# Reshaping an antibody against a streptococcal antirestriction protein

Our starting design is an antibody Fv, a paired heavy-chain and light-chain variable domain, set against an antirestriction protein from Streptococcus. Every structure and binding effect here comes from computation rather than measurement.

Target: MEIIATIRDLRIGQDRTVVFPVTKAKVRRLFGLAEDEELHCEIVDSNLKLIKSQDDIGLISTFAELVGAVDEDLVIAVHEVTGYTIRDFVGYGFDFDECSLLPEVTTKRDLGEYWVDAIG

Starting design: VH: QVQLVQSGAEVKKPGSSVKVSCRASGGNVRRRYLSWVRQAPGQGLEWMGGISLLSGTAHYAQKFQGRVTITADASTSTAYMELSSLRSEDTAVYYCARILILYFPDDDDYAMYMLYWGQGTLVTVSS VL: AIRMTQSPSSVSASVGDRVTITCRASQSVSDYFAWYQQKPGKAPKLLIYSASTLDSGVPSRFSGSGSGTDFTLTISSLQPEDFATYYCQQSRGNTITFGPGTKVDIK

A model of the two together, with the target as the first chain:
């Protein structure tokens, strides 16, 4: 899946929408900040509900690489079953290639129950 | 819930070697990086090195290069740290830790933070 | 090798006090930086990574700030469970260095 989010610089109130992965150096340049200047940013919008406003840009970028070739429905299903945040997915080094969605799953609850039984 | 369980305390003589184990359990993960950190009594933390459980590739802090060997057994999710030519100043608690790795491809750089820690293994070196 | 210093080496404080701990790196580490808490006889616990991001389950009275060489951990209102030793850590250039620690004791 592709991850797109809007980053707000809290000091100047400006927003930039970017495609992840993105480096903090690039984010500094987008907001006209000096190299190594402290970022005061939060995520104000994204195409994925798992991303929280206080999530670190480096963490989101690492997650974007982790899920680059993964279907969004599988990511959401694993989240619903495990309760894993993007921090948990990255921290564990989660392997989505060992997961599958069962056919005929039509609800979040059904998806989560079948997935847990399949991969344990 | 990730758990890291280490082998028990050891008493060693100077000049010998010690091998500490760290078994990781919990979560659906094959791509793990474990790190080793030691702490001498009343002292701070000192990074020794780490290993990828998937590739078996180890990295060492320069201070320990040549004395430490870090290995892994992926089938049991267990990492090992062996320290040779022990001296009294090697008396410490030895921790393993799971690493949160944040990679920055444009900078070819990454950050490592010690996310989950084992209970520690006391190694005492005395004559 | 990047050297890390911490100030103060120890502090005596009362419950409810605001505590500030600083850490300095010998060269820029950007925000590749973390804070850990350690209680006697226990393994360290990650509090903050990327200089300012609270780890999961860490109380909001903890905050981190800084980028480059100077970093600060703040406990806004000290609680009984916060009496511990705090370590900073840098992680730039595929190296890891810990600071010497700051002990927070009961006044």
């Amino acid at each position: 899946m592709e991850i797109i989010a809007t980053i707000r610089d809290l000091r100047i109130g400006q927003d930039r929408t970017v495609v992840f992965p993105v480096t903090k150096a690039k984010v500094r340049r987008l907001f006209g900040l000096a190299e190594d200047e402290e970022l005061h940013c939060e995520i104000v919008d994204s195409n994925l509900k798992l991303i929280k406003s206080q999530d670190d840009i480096g963490l989101i970028s690492t997650f974007a690489e982790l899920v680059g070739a993964v279907d969004e429905d599988l990511v959401i299903a694993v989240h619903e079953v495990t309760g894993y945040t993007i921090r948990d997915f990255v921290g564990y080094g989660f392997d989505f290639d060992e997961c599958s969605l069962l056919p005929e799953v039509t609800t979040k609850r059904d998806l989560g129950e079948y997935w847990v039984d399949a991969i344990g | 819930q990730v758990q890291l369980v280490q082998s028990g305390a050891e008493v060693k003589k100077p000049g010998s070697s010690v091998k500490v184990s760290c078994r990781a359990s919990g979560g659906n993960v094959r791509r793990r990086y474990l790190s080793w950190v030691r702490q001498a009594p009343g002292q701070g933390l000192e990074w020794m090195g780490g290993i990828s459980l998937l590739s078996g590739t180890a990295h060492y802090a320069q201070k320990f290069q040549g004395r430490v060997t870090i290995t892994a057994d992926a089938s049991t999710s267990t990492a090992y740290m062996e320290l040779s030519s022990l001296r009294s100043e090697d008396t410490a608690v030895y921790y393993c830790a799971r690493i949160l790795i944040l990679y920055f491809p444009d900078d070819d750089d990454y950050a490592m933070y010690m996310l989950y820690w084992g209970q520690g293994t006391l190694v005492t070196v005395s004559s | 090798a990047i050297r890390m210093t911490q100030s103060p080496s120890s502090v005596s404080a009362s419950v409810g006090d605001r505590v500030t701990i600083t850490c300095r790196a010998s060269q820029s580490v950007s925000d590749y930086f973390a804070w850990y808490q350690q209680k006697p006889g226990k393994a360290p616990k990650l509090l903050i990574y990327s200089a300012s991001t609270l780890d999961s389950g860490v109380p909001s009275r903890f905050s981190g700030s800084g980028s480059g060489t100077d970093f600060t951990l703040t406990i806004s209102s000290l609680q009984p469970e916060d009496f511990a030793t705090y370590y900073c850590q840098q992680s730039r250039g595929n190296t890891i260095t810990f600071g010497p620690g700051t002990k927070v004791d009961i006044k």

Residues are numbered sequentially along each chain. The heavy-chain CDR-H3 loop lies across the target's helices, with heavy-chain L100 against target V90 and heavy-chain L102 and F104 near target G58. CDR-H1 reaches toward target G93 and E98. The light chain makes mostly polar contacts, with target K24, D36, E38, D56 and R87.

Each variant is built on the best design so far, the baseline, and compared with it.

## 1. Heavy-chain N28Y, V29I and L102M, light-chain D31G

Provided these four swaps are present, the binder's predicted hold on the target loosens sharply. The variant cannot be placed reliably, so only the old contacts offer clues.

In CDR-H1, heavy-chain N28 grazes target D95 and E98, and V29 has no lasting contact. Heavy-chain L102 rests on target G58 and L59, while light-chain D31 in CDR-L1 forms a salt bridge with target K24. Glycine cannot keep that bridge, a plausible cost, though any of the swaps could contribute.

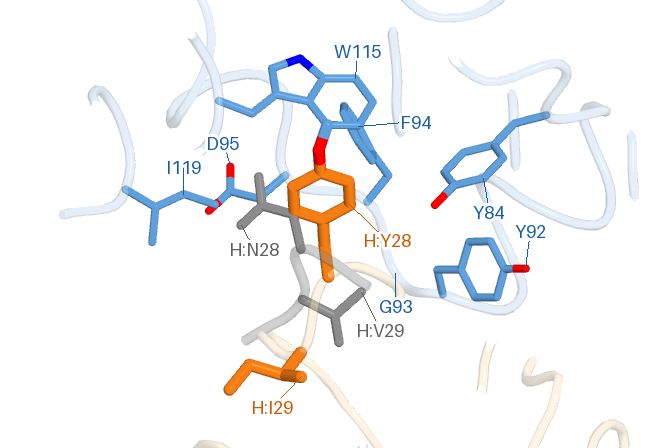
Heavy-chain N28Y and V29I near target Y92, F94 and D95, with old side chains in gray, new ones in orange and target residues in blue. These views use one predicted model apiece and draw its polar contacts as dashes; the description keeps to bonds found in a majority of the models.

## 2. Heavy-chain R30K and I101V

Predicted outcome of heavy-chain R30K and I101V: the complex is about as stable as before.

In CDR-H1, R30 pairs with target E98. Lysine instead bridges to target D97, lies against D95 and makes a backbone hydrogen bond with G93, so this acidic stretch seems to accept either positive side chain. At CDR-H3 position 101, isoleucine and valine both just brush target T62 and V90. The baseline stays.

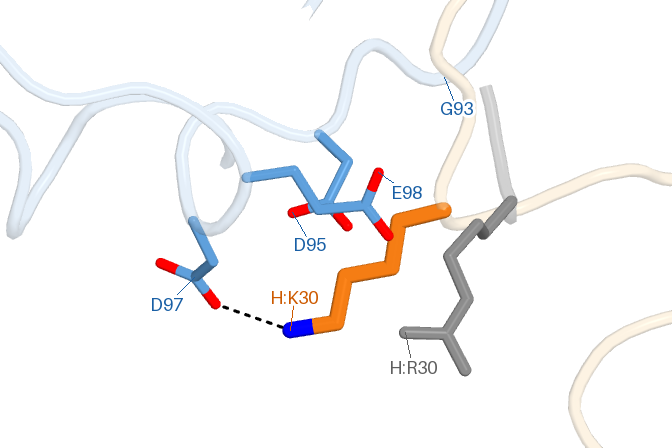
Heavy-chain R30K beside target G93, D95, D97 and E98.

## 3. Heavy-chain R32N and light-chain S30R

If heavy-chain R32N and light-chain S30R are made, predicted binding is comparable.

Heavy-chain R32 loses only a glancing contact with target Y92. Light-chain position 30, in CDR-L1, goes from skimming target R28 and D36 to skimming E35 and D36. The new arginine forms no salt bridge with these acids, which may be why nothing is gained. Neither swap is kept.

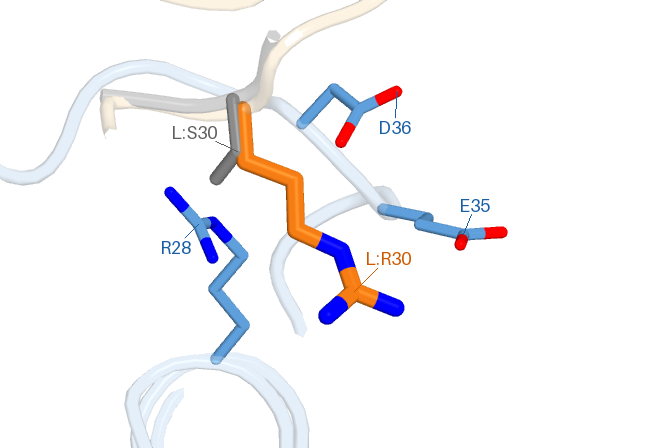
Light-chain S30R near target R28, E35 and D36.

## 4. Heavy-chain N28S, R32I, Y103D and D107E

Against the baseline, heavy-chain N28S, R32I, Y103D and D107E are predicted to make a better binder.

The small S28 settles against target F94, where asparagine only grazed D95 and E98. In CDR-H3, the longer E107 makes fuller contact with target T23. D103 keeps the hydrogen bond to target T62, which uses the binder's backbone and so needs no tyrosine ring. I32 has no stable contact. Closer fit at 28 and 107 may explain the gain, but no swap is isolated. All four enter the baseline.

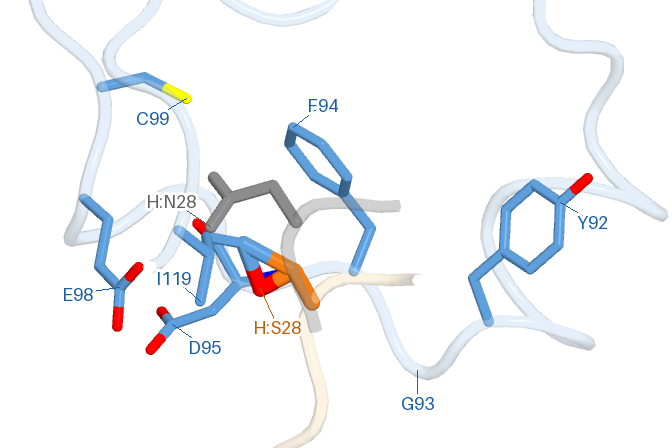
Heavy-chain N28S beside target F94, D95 and E98.

## 5. Heavy-chain G27Y and light-chain Y49F

Swap in heavy-chain G27Y and light-chain Y49F, and the binder is expected to end up weaker.

Heavy-chain G27 in CDR-H1 hardly reaches target Y92, whereas tyrosine presses against Y84 and Y92. In the light-chain framework, F49 sits against target L59, replacing Y49's faint contacts with D56, L59 and R87. These closer contacts don't explain the decline. Losing glycine's backbone freedom is one possibility. Both swaps are dropped.

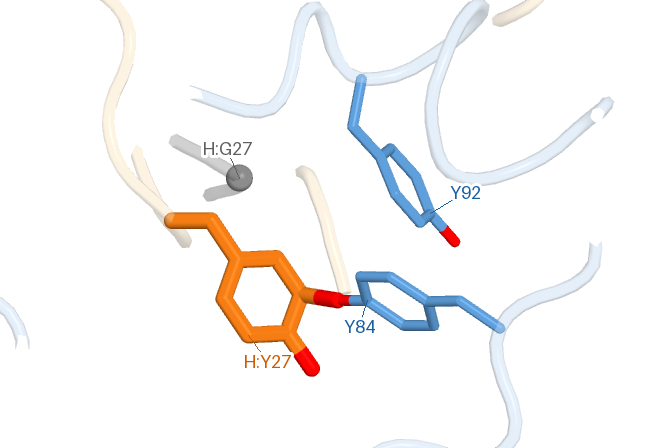
Heavy-chain G27Y next to target Y84 and Y92.

## 6. Light-chain S28G and S50G

The light-chain S28G and S50G swaps compromise predicted affinity.

S28 in CDR-L1 hydrogen-bonds to target D36, and S50 in CDR-L2 to target D56. A serine hydroxyl is a compact partner for a carboxylate, and glycine has none. Both bonds vanish, and heavy-chain Y116 also loses its packing against target Y92. The missing bonds are the likely cost, and the serines stay.

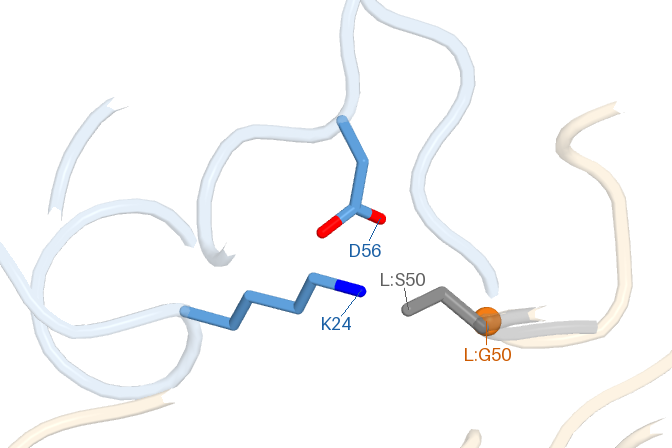
Light-chain S50G near target K24 and D56.

## 7. Heavy-chain S28A and P105D

Provided heavy-chain S28A and P105D are present, the modelled grip on the target holds about level.

A28 stays against target F94 and adds a backbone hydrogen bond with D95, suggesting that this spot needs no hydroxyl. In CDR-H3, D105 gives up proline's contact with target P21, and heavy-chain E107 comes off target T23. Gains and losses may cancel. The baseline is unchanged.

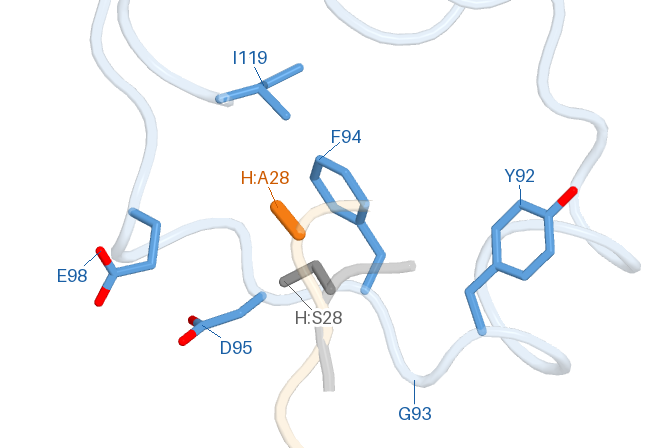
Heavy-chain S28A beside target F94 and D95.

## 8. Heavy-chain R30K and Y116M

Predicted outcome of heavy-chain R30K and Y116M: a more stable complex.

In this baseline, R30 bridges to target D95. Lysine keeps that bridge and also lies snugly against the residue. At the end of CDR-H3, M116 still rests on target Y92 but loses tyrosine's hydrogen bond to R87. R30K brought no gain in variant 2, with a different partner and background, so the credit cannot be assigned to either swap. Both are carried forward.

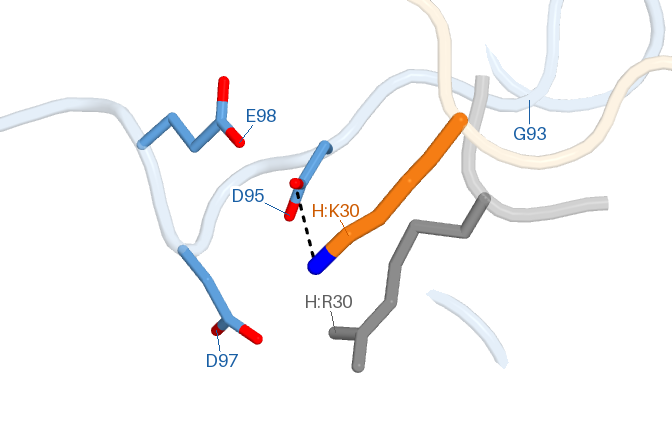
Heavy-chain R30K with target G93, D95, D97 and E98.

## 9. Heavy-chain V29W and light-chain S50H

If heavy-chain V29W and light-chain S50H are made, predicted binding is far poorer. No dependable bound arrangement emerges.

Heavy-chain V29 has no regular target contact, so tryptophan might disturb CDR-H1 itself. Light-chain S50 sits close against target D56, where a histidine ring may not fit. Either could be responsible, and both are discarded.

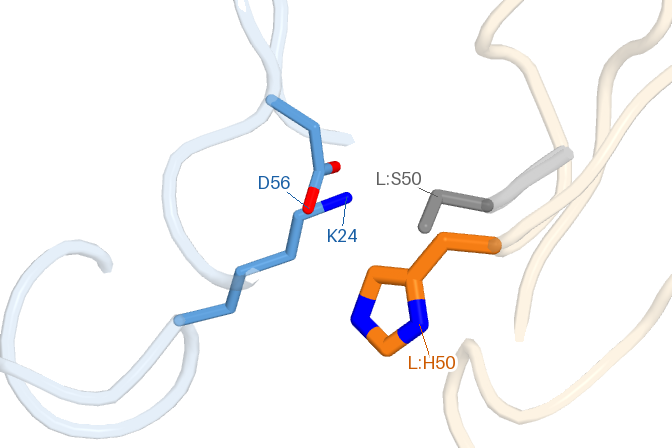
Light-chain S50H near target K24 and D56.

## 10. Heavy-chain L100F and M116L

Against the baseline, heavy-chain L100F and M116L are predicted to leave binding essentially unchanged.

Phenylalanine extends position 100's contact from target V90 to L59 and G91, as suits a larger hydrophobic group on a nonpolar patch. Leucine at 116, however, loses methionine's contact with target Y92. One effect may offset the other, and neither swap is adopted.

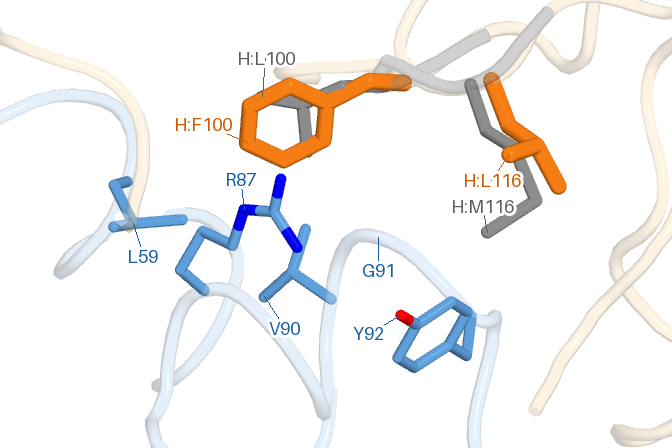
Heavy-chain L100F and M116L around target L59, V90, G91 and Y92.

## 11. Heavy-chain Y110P and M112Y

Swap in heavy-chain Y110P and M112Y, and the binder comes out stronger in the prediction.

Neither CDR-H3 position has a lasting target contact, before or after. Elsewhere, heavy-chain F104 gains contact with target P21, heavy-chain D103 no longer sits near the like charge of target E65, and heavy-chain M116 eases off target Y92. Proline restricts the backbone, so the pair may work by reshaping the loop. Both join the baseline.

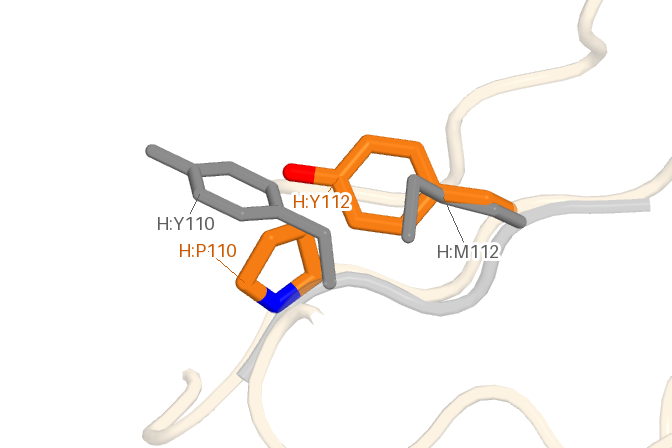
Heavy-chain Y110P and M112Y, with no target residue close enough to be drawn.

## 12. Heavy-chain F104D and M116Y

The heavy-chain F104D and M116Y swaps lower computed affinity.

F104 nestles among target P21, V22, T23, S61 and T62, between a loop and a helix. Aspartate, short and charged, only brushes T23. Y116 regains its contacts with target R87 and Y92, and heavy-chain D106 meets target T23. But heavy-chain R98 loses its hydrogen bond to target G91, and heavy-chain D103 is again near target E65. Losing the ring looks like the main cost. The baseline stands.

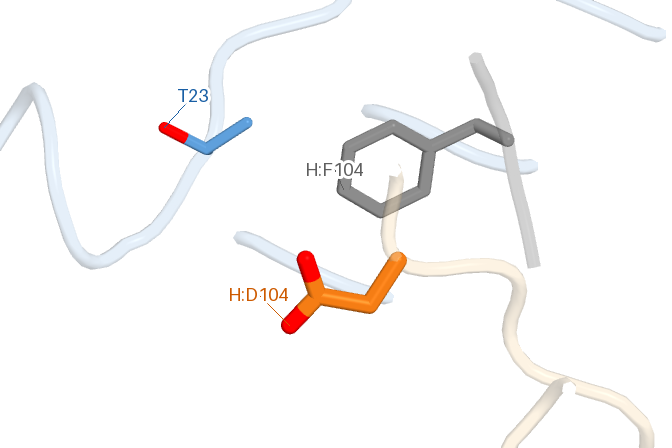
Heavy-chain F104D near target T23, with the old binder laid onto the new pose.

## 13. Heavy-chain F104D and light-chain F33L

Provided heavy-chain F104D and light-chain F33L are present, the predicted hold loosens.

Light-chain position 33, in CDR-L1, makes no stable target contact with either side chain. Heavy-chain D104 retains only target T23. Heavy-chain P105 shifts from target E65 to T23, D106 hydrogen-bonds to T23, and D103 again approaches E65. Two declines with different partner swaps point toward F104D, though it is never tried alone. Neither swap is kept.

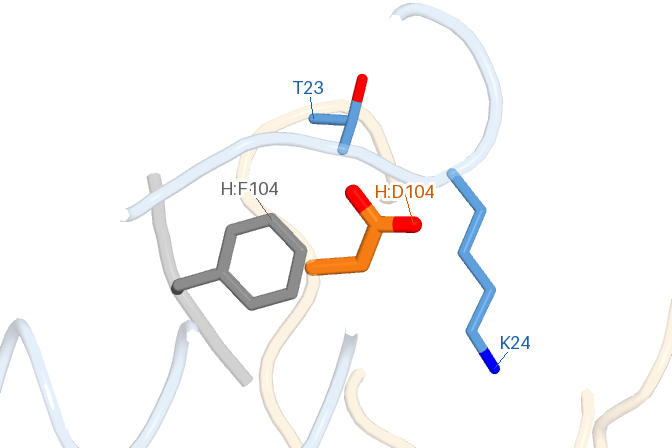
Heavy-chain F104D near target T23 and K24, with the old binder laid onto the new pose.

## 14. Heavy-chain R31H and light-chain D55Q

Predicted outcome of heavy-chain R31H and light-chain D55Q: a severely destabilized complex. The binder's position on the target becomes uncertain.

In the baseline, heavy-chain R31 in CDR-H1 lies against target G93 and bridges to D95, while light-chain D55 in CDR-L2 bridges to target R87. Histidine is mostly uncharged and glutamine is neutral, so both charge pairs are probably lost. Both swaps are rejected.

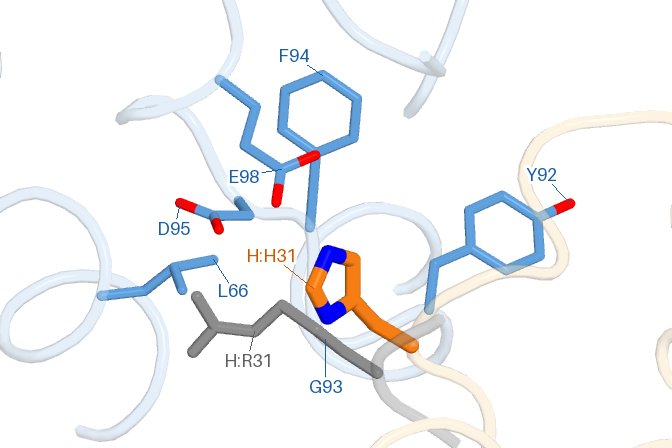
Heavy-chain R31H near target G93, D95 and E98.

## The final design

The best design is variant 11, predicted to bind far better than the start, with a confidently modelled interface. It carries heavy-chain N28S, R30K, R32I, Y103D, D107E, Y110P, M112Y and Y116M, and the original light chain.

Final design: VH: QVQLVQSGAEVKKPGSSVKVSCRASGGSVKRIYLSWVRQAPGQGLEWMGGISLLSGTAHYAQKFQGRVTITADASTSTAYMELSSLRSEDTAVYYCARILILDFPDEDDPAYYMLMWGQGTLVTVSS VL: AIRMTQSPSSVSASVGDRVTITCRASQSVSDYFAWYQQKPGKAPKLLIYSASTLDSGVPSRFSGSGSGTDFTLTISSLQPEDFATYYCQQSRGNTITFGPGTKVDIK

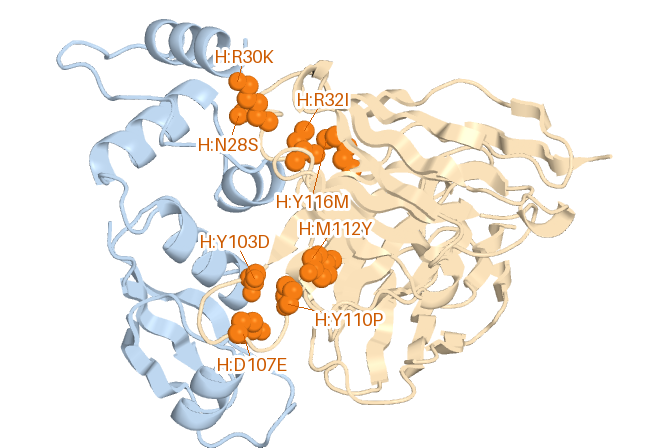
The whole final complex, with the target in pale blue, the binder in pale orange and side chains that differ from the start as orange spheres.

## What this target wants

The predictions favor a hydrophobic CDR-H3 contact surface: an aromatic ring at heavy-chain 104 between target P21 and T62, and nonpolar side chains at 100, 102 and 115 against target V90, L59 and G91. Heavy-chain R98 adds hydrogen bonds to the backbone of target G91 and Y92. The pair P110 and Y112 is favored too, apparently through loop shape.

Around that core, the predictions favor matched charges and small polar groups: heavy-chain R31 for target D95, light-chain D31 and D55 for target K24 and R87, and light-chain serines at 28 and 50 for target D36 and D56. Heavy-chain 28 suits a small residue, and 30 accepts arginine or lysine.

Since every swap came with others, the cautions rest on combinations. The predictions argue against neutralizing those salt bridges, removing the serine hydroxyls, putting aspartate at heavy-chain 104, or adding bulk at heavy-chain 27 to 29 or light-chain 50.